Antibody Fv substitutions against toxin HicA

The target was toxin HicA from Actinomycetes.

Target sequence: MVKPMKYRKLVGLLREAGFTPTQGKGDHEKWRNGTTWTIITQTTECSPKVVKDALDAIERSKQQ

Starting Fv, numbered sequentially along each chain: VH: EVQLVESGGGLVQPGGSLRLSCAASGFTLSYIDMHWVRQAPGKGLEWVAYILDKYDLKYYADSVKGRFTISADTSKNTAYLQMNSLRAEDTAVYYCAREDKYLSSSGGSSHAFAYWGQGTLVTVSS VL: DIQMTQSPSSLSASVGDRVTITCRASQSISNELAWYQQKPGKAPKLLIYSASSLQSGVPSRFSGSRSGTDFTLTISSLQPEDFATYYCQQESAFPYTFGQGTKVEIK

Predicted complex (target, then binder):
């Protein structure tokens, strides 16, 4: 069973892919690279869906 | 054009095992990401499992956790569903499905299943 | 888990009728909802993504809308090829979940 990914690891992957953050509502952060963006939560471990969405955004950004 | 073809379905007794395959074609994949969705005869759709192989991410519906294992072989553009300890309620047509990662909307990307195979029937019967 | 309550379970309609199918999510899912059409013996086909965006190749008589946690699929003028079962699906959280389906029958 795959465990949730830690926030620091996910942020590292986003940063390596050229994403930069802005503060969203509440504990949400919006990470953007060009026209591609994703939202993650400020928590120690990110939920599976948040992780999937962020990794999908990283892959999409490679095509812009 | 993307095509998905399931195989490996058949008749199996309760407690038995079966491995399904989902072969992808029609584009170059650097990694496998794939969903399995099932439909019992005359019933609705139920999401079963997801793999994002590049990052070793796997998620399962509670109804199959501990019994089913999703995997992928990128060199063959194929995802697999290993089904163990099968039960009568696992009887269904099993579809593999894939998102179109590049669908966009005003709120960001969509995760809707744009690509589906034609399904493979698994019958679990004594 | 997010429950999707779809209504009606079935309906009878004539060619040319306006058909409306609804789904309600048990919690907020933003616009993360898709609609599928399924004909007997066939895989589901994506119609609408992100609540209101029309998938490529889908006729413009299909439309989707959202009001809070209520989502609607509308067929403005039913055609013979539209007799099928329709499903909504949320993509907001794992496990992804579907409505129970709406069978659209002739007459």
């Amino acid at each position: 069973m795959v465990k949730p990914m830690k926030y620091r690891k996910l942020v590292g992957l986003l940063r390596e892919a050229g994403f930069t953050p802005t503060q969203g509502k509440g504990d949400h952060e919006k990470w953007r690279n060009g026209t591609t963006w994703t939202i993650i939560t400020q928590t120690t471990e990110c939920s599976p869906k948040v992780v999937k969405d962020a990794l999908d955004a990283i892959e999409r950004s490679k095509q812009q | 054009e993307v095509q998905l073809v399931e195989s490996g379905g058949g008749l199996v007794q309760p407690g038995g095992s079966l491995r399904l395959s989902c072969a992808a074609s029609g584009f170059t994949l650097s990694y496998i990401d794939m969903h399995w969705v099932r439909q019992a005869p005359g019933k609705g759709l139920e999401w079963v499992a997801y793999i994002l192989d590049k990052y070793d991410l796997k998620y399962y519906a509670d109804s199959v956790k501990g019994r089913f294992t999703i995997s992928a072989d990128t060199s063959k553009n194929t995802a697999y569903l290993q089904m163990n300890s099968l039960r009568a309620e696992d009887t269904a047509v099993y579809y593999c499905a894939r998102e179109d990662k590049y669908l966009s909307s005003s709120g960001g990307s969509s995760h809707a299943f744009a690509y589906w195979g034609q399904g493979t029937l698994v019958t679990v019967s004594s | 888990d997010i429950q999707m309550t779809q209504s009606p379970s079935s309906l009878s309609a004539s060619v040319g009728d306006r058909v409306t199918i609804t789904c309600r999510a048990s919690q907020s899912i933003s616009n993360e909802l898709a609609w599928y059409q399924q004909k007997p013996g066939k895989a589901p086909k994506l119609l609408i993504y992100s609540a209101s965006s029309l998938q490529s190749g889908v006729p413009s008589r299909f439309s989707g809308s959202r009001s809070g946690t209520d989502f609607t699929l509308t067929i403005s003028s039913l055609q013979p090829e539209d007799f099928a079962t329709y499903y909504c699906q949320q993509e907001s959280a794992f496990p992804y979940t579907f409505g129970q389906g709406t069978k659209v029958e002739i007459k």

All structures and binding effects described here were computed and, however plausible, are predictions rather than measurements.

The first mutant was VH Y55S, in CDR-H2, where the tyrosine lay against target L55 and hydrogen-bonded to target E59. It ranked far worse than the starting design. No reliable binding mode emerged, probably because serine is too short to cover the leucine or reach the glutamate.

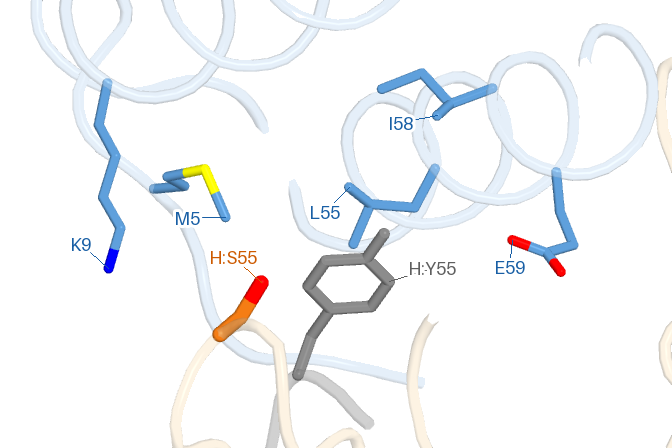
VH Y55S near target L55, I58 and E59, with the old side chain gray, the new one orange and target residues blue. The close-ups each come from a single predicted structure, whose polar contacts are dashed; some don't hold up in repeat predictions, and the text doesn't count them.

VH S104N replaced a CDR-H3 serine that had no consistent contact with the target. This mutant ranked better and became the incumbent. The asparagine found no lasting partner either, and VH D33 now sat near the like-charged target D56, so the contacts did not explain the gain.

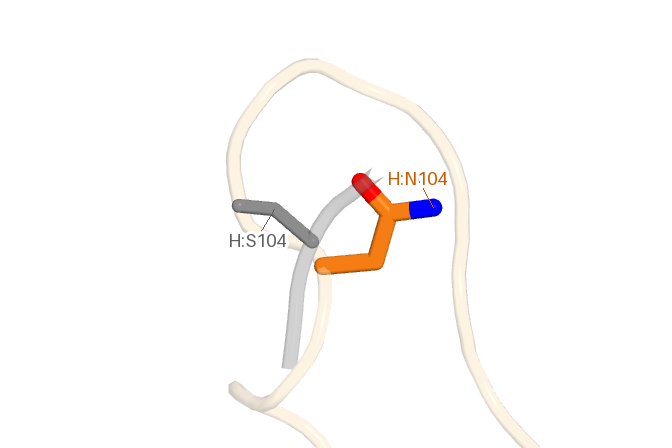
VH S104N, with no target residue near enough to draw.

In CDR-H2, VH Y59L removed a tyrosine that rested on target V2 and P48 and hydrogen-bonded to the P48 backbone. The ranking was essentially unchanged, and the incumbent stayed. Leucine kept the packing without the hydrogen bond, suggesting that nonpolar contact was the more useful part of the tyrosine's role.

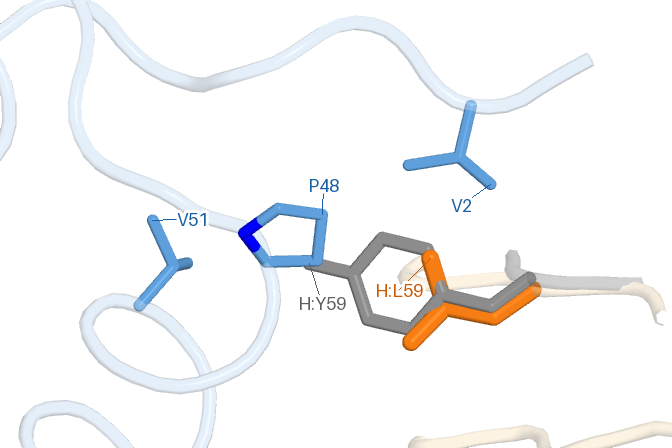
VH Y59L beside target V2, P48 and V51.

VH E99Y altered a CDR-H3 glutamate that formed a salt bridge with target K52 while lying close to the acidic target D56. The result ranked far worse. The complex could not be modelled with confidence, and either the lost charge or the added bulk could have been responsible.

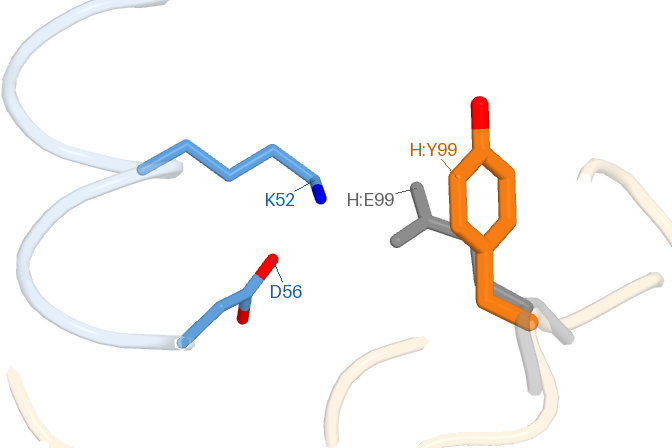
VH E99Y laid onto the incumbent's pose, near target K52 and D56.

Further along CDR-H3, VH S106K changed a serine with a backbone hydrogen bond to target W37. It ranked about level with the incumbent and was not kept. Lysine only grazed W37, so that bond seemed to matter little.

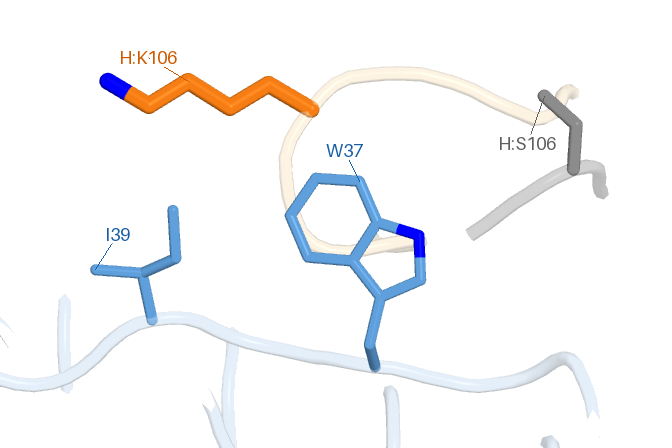
VH S106K near target W37 and I39, with the old binder laid onto the new pose.

VH Y50K put a lysine in place of the CDR-H2 tyrosine lying against target K52. Far worse than the incumbent was where it ranked. Its placement on the target became uncertain, plausibly because an aromatic surface for K52 had been exchanged for a repelling positive charge.

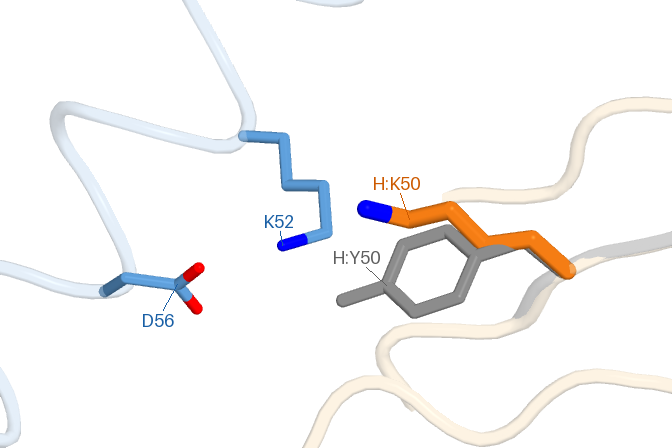
VH Y50K laid onto the incumbent's pose, near target K52 and D56.

VH G107E added a side chain to a CDR-H3 glycine whose backbone hydrogen-bonded to target R60. The mutant ranked worse. Glutamate merely brushed target W37, and both the R60 bond and the neighboring bond from VH S106 to W37 disappeared. Glycine may have allowed a loop shape that glutamate did not.

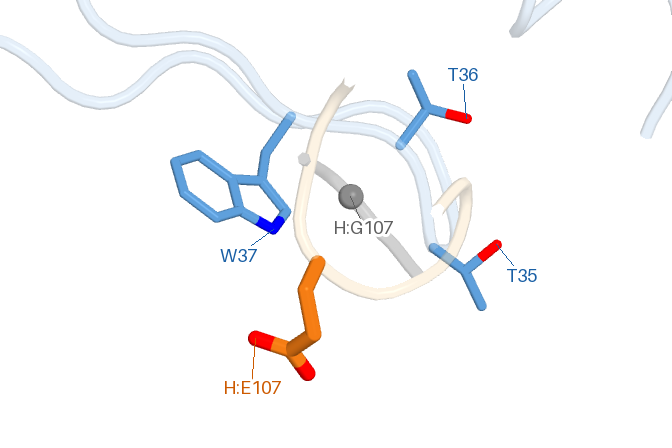
VH G107E beside target T35, T36 and W37.

VH E99A returned to the glutamate paired with target K52 and close to target D56. It too ranked far worse. No dependable pose was found. Since a small residue fared as badly as a large one, the missing salt bridge was the likelier cause in both cases.

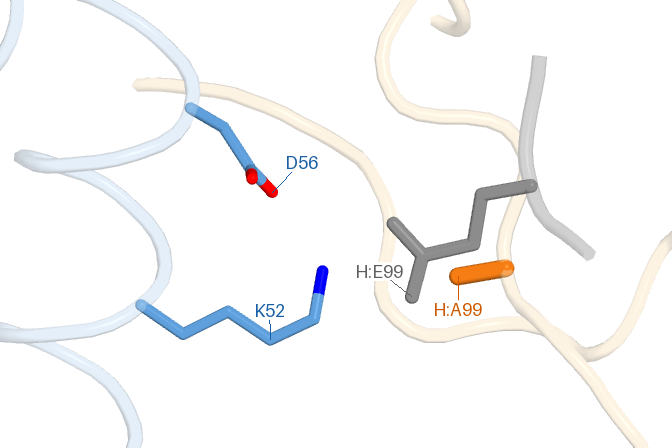
VH E99A near target K52 and D56.

The next mutant combined VH Y102S and VH H111S in CDR-H3 with VL Y96F in CDR-L3. VH Y102 had leaned on target R60 and Q63, VH H111 had touched target K49 and hydrogen-bonded to K52 and D53, and VL Y96 had lain against K49. Together they ranked better, and all three entered the incumbent.

VH S102 made no regular contact, VH S111 retained the K52 hydrogen bond, and VL F96 still met K49. Elsewhere, VH Y55 gained packing with target E59 and VH L57 with target L55, while VH Y59 lost its bond to target P48. Smaller CDR-H3 side chains may have let CDR-H2 settle more closely, but no single substitution could be credited.

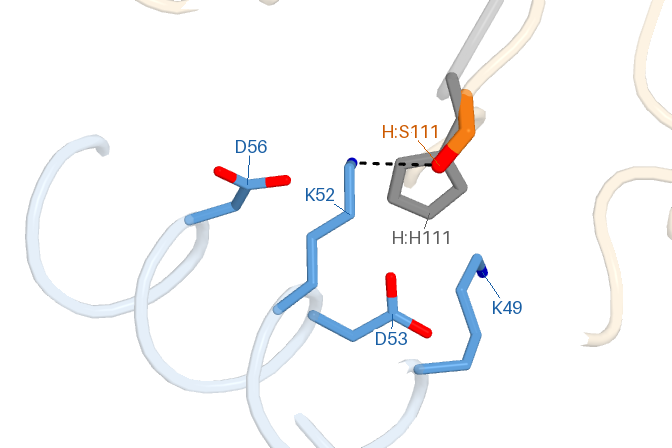
VH H111S among target K49, K52, D53 and D56.

VH K101S and the reversion VH N104S, both in CDR-H3, were then combined with VL A93S in CDR-L3. VH K101 had formed a salt bridge with target D56 near the like-charged K52, VH N104 had no stable partner, and VL A93 had skimmed target K49. This combination ranked far worse. It yielded no trustworthy complex. Losing the salt bridge was a natural suspect, although the mutant also undid an earlier gain.

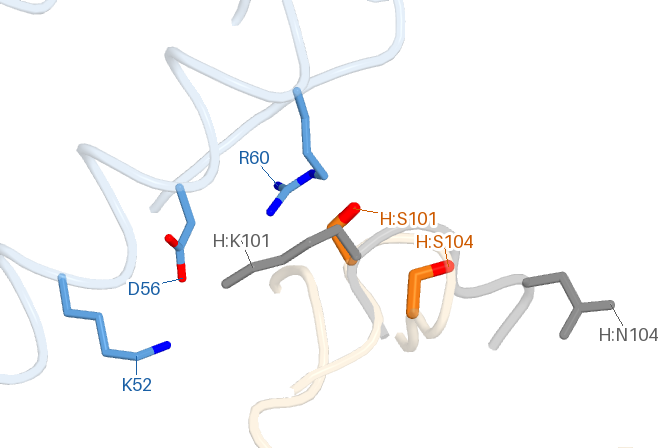
VH K101S and N104S laid onto the incumbent's pose, near target K52, D56 and R60.

In CDR-H1, VH H35N replaced a histidine that only just reached target K52. The ranking hardly moved, and the substitution was dropped. Asparagine had no persistent contact, which suggested that the histidine's light touch contributed little.

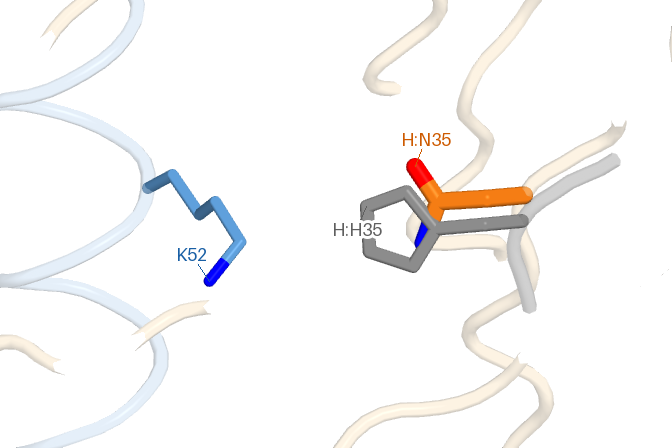
VH H35N near target K52.

VL E91D shortened a CDR-L3 glutamate that made a backbone hydrogen bond with target K49. Ranking better, this mutant took over as the incumbent. Aspartate preserved both the bond and the negative charge. The shorter side chain may have fitted more easily, but the contacts showed no reason for the gain.

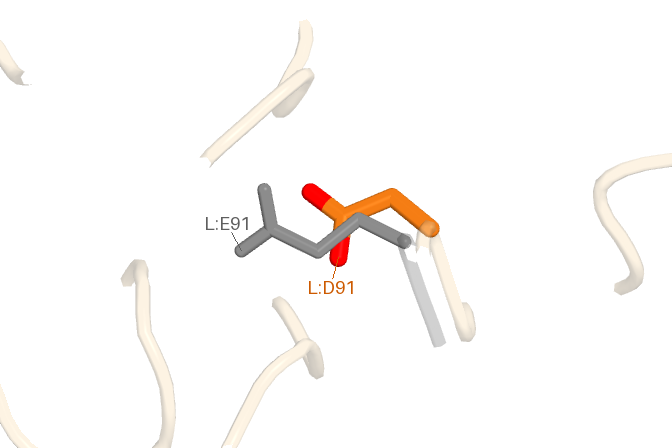
VL E91D, with no target residue near enough to draw.

Next door, VL S92D changed a serine in marginal contact with target K49. It ranked neither better nor worse, leaving the incumbent in place. Aspartate stayed just as peripheral and formed no salt bridge, apparently making little use of the nearby lysine.

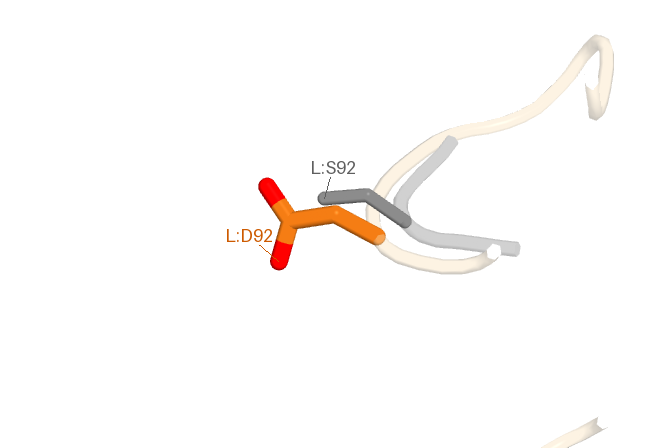
VL S92D, with no target residue near enough to draw.

VH Y59M, S105A and G107N were made together. In the incumbent, VH Y59 covered target V2 and P48, while in CDR-H3, S105 lightly touched target T35 and R60, and G107 grazed target W37. The mutant ranked far worse. The Fv shifted, placing VH M59 against target L13 and E16, leaving VH A105 and N107 without steady partners, and breaking the backbone hydrogen bond between VH S109 and target K49. Replacing the glycine may have contributed, as G107E suggested, but its effect was not isolated.

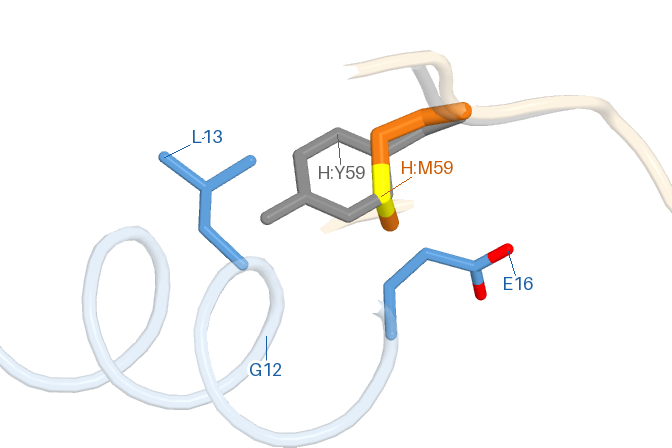
VH Y59M near target G12, L13 and E16, with the old binder laid onto the new pose.

Another mutant carried VH Y31L, L57K and G107Y, one in each heavy-chain CDR. Y31 had rested against target E59, L57 against target L55, and G107 had been faintly in touch with target W37. It ranked far worse than the incumbent. No convincing arrangement of the complex was obtained. A charge on a hydrophobic patch, a lost aromatic ring and a stiffer loop were all possible causes.

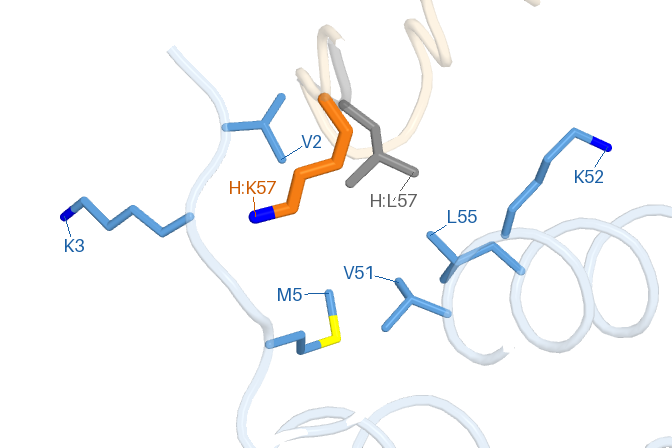
VH L57K laid onto the incumbent's pose, near target V2, V51 and L55.

The best design overall was the incumbent established by VL E91D, which also carried VH Y102S, S104N and H111S and VL Y96F. It ranked far better than the start, and its predicted interface was of moderate confidence.

Final sequence: VH: EVQLVESGGGLVQPGGSLRLSCAASGFTLSYIDMHWVRQAPGKGLEWVAYILDKYDLKYYADSVKGRFTISADTSKNTAYLQMNSLRAEDTAVYYCAREDKSLNSSGGSSSAFAYWGQGTLVTVSS VL: DIQMTQSPSSLSASVGDRVTITCRASQSISNELAWYQQKPGKAPKLLIYSASSLQSGVPSRFSGSRSGTDFTLTISSLQPEDFATYYCQQDSAFPFTFGQGTKVEIK

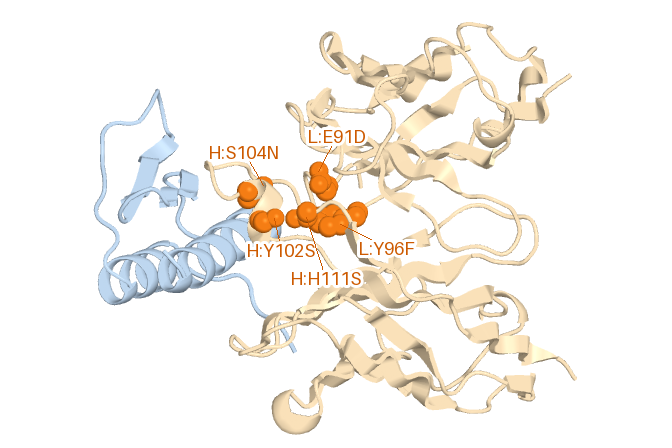
The final complex, with the target pale blue, the binder pale orange and side chains that differ from the start as orange spheres.

Overall, the predictions favored a binder matched to the charged and nonpolar patches of the target helix spanning P48 to K62. Target K52 was best served by an acid at VH 99 and an aromatic ring at VH 50, with serine sufficient for the hydrogen bond from VH 111. Target L55 and E59 favored tyrosine at VH 55, offering both a ring and a hydroxyl, alongside the leucines at VH 52 and 57. Tyrosine or leucine at VH 59 suited target V2 and P48.

The best model also paired VH K101 with target D56, VH K54 with E59 and VL E32 with K49, although none of these salt bridges was tested alone. Around K49 it had phenylalanines at VL 94 and 96, and aspartate was preferred to glutamate at VL 91. Asparagine was preferred to serine at VH 104, which in the final model made a backbone hydrogen bond with target R60. The predictions argued against removing the acid at VH 99, placing a positive charge at VH 50, shrinking VH 55 and, less cleanly, replacing the glycine at VH 107.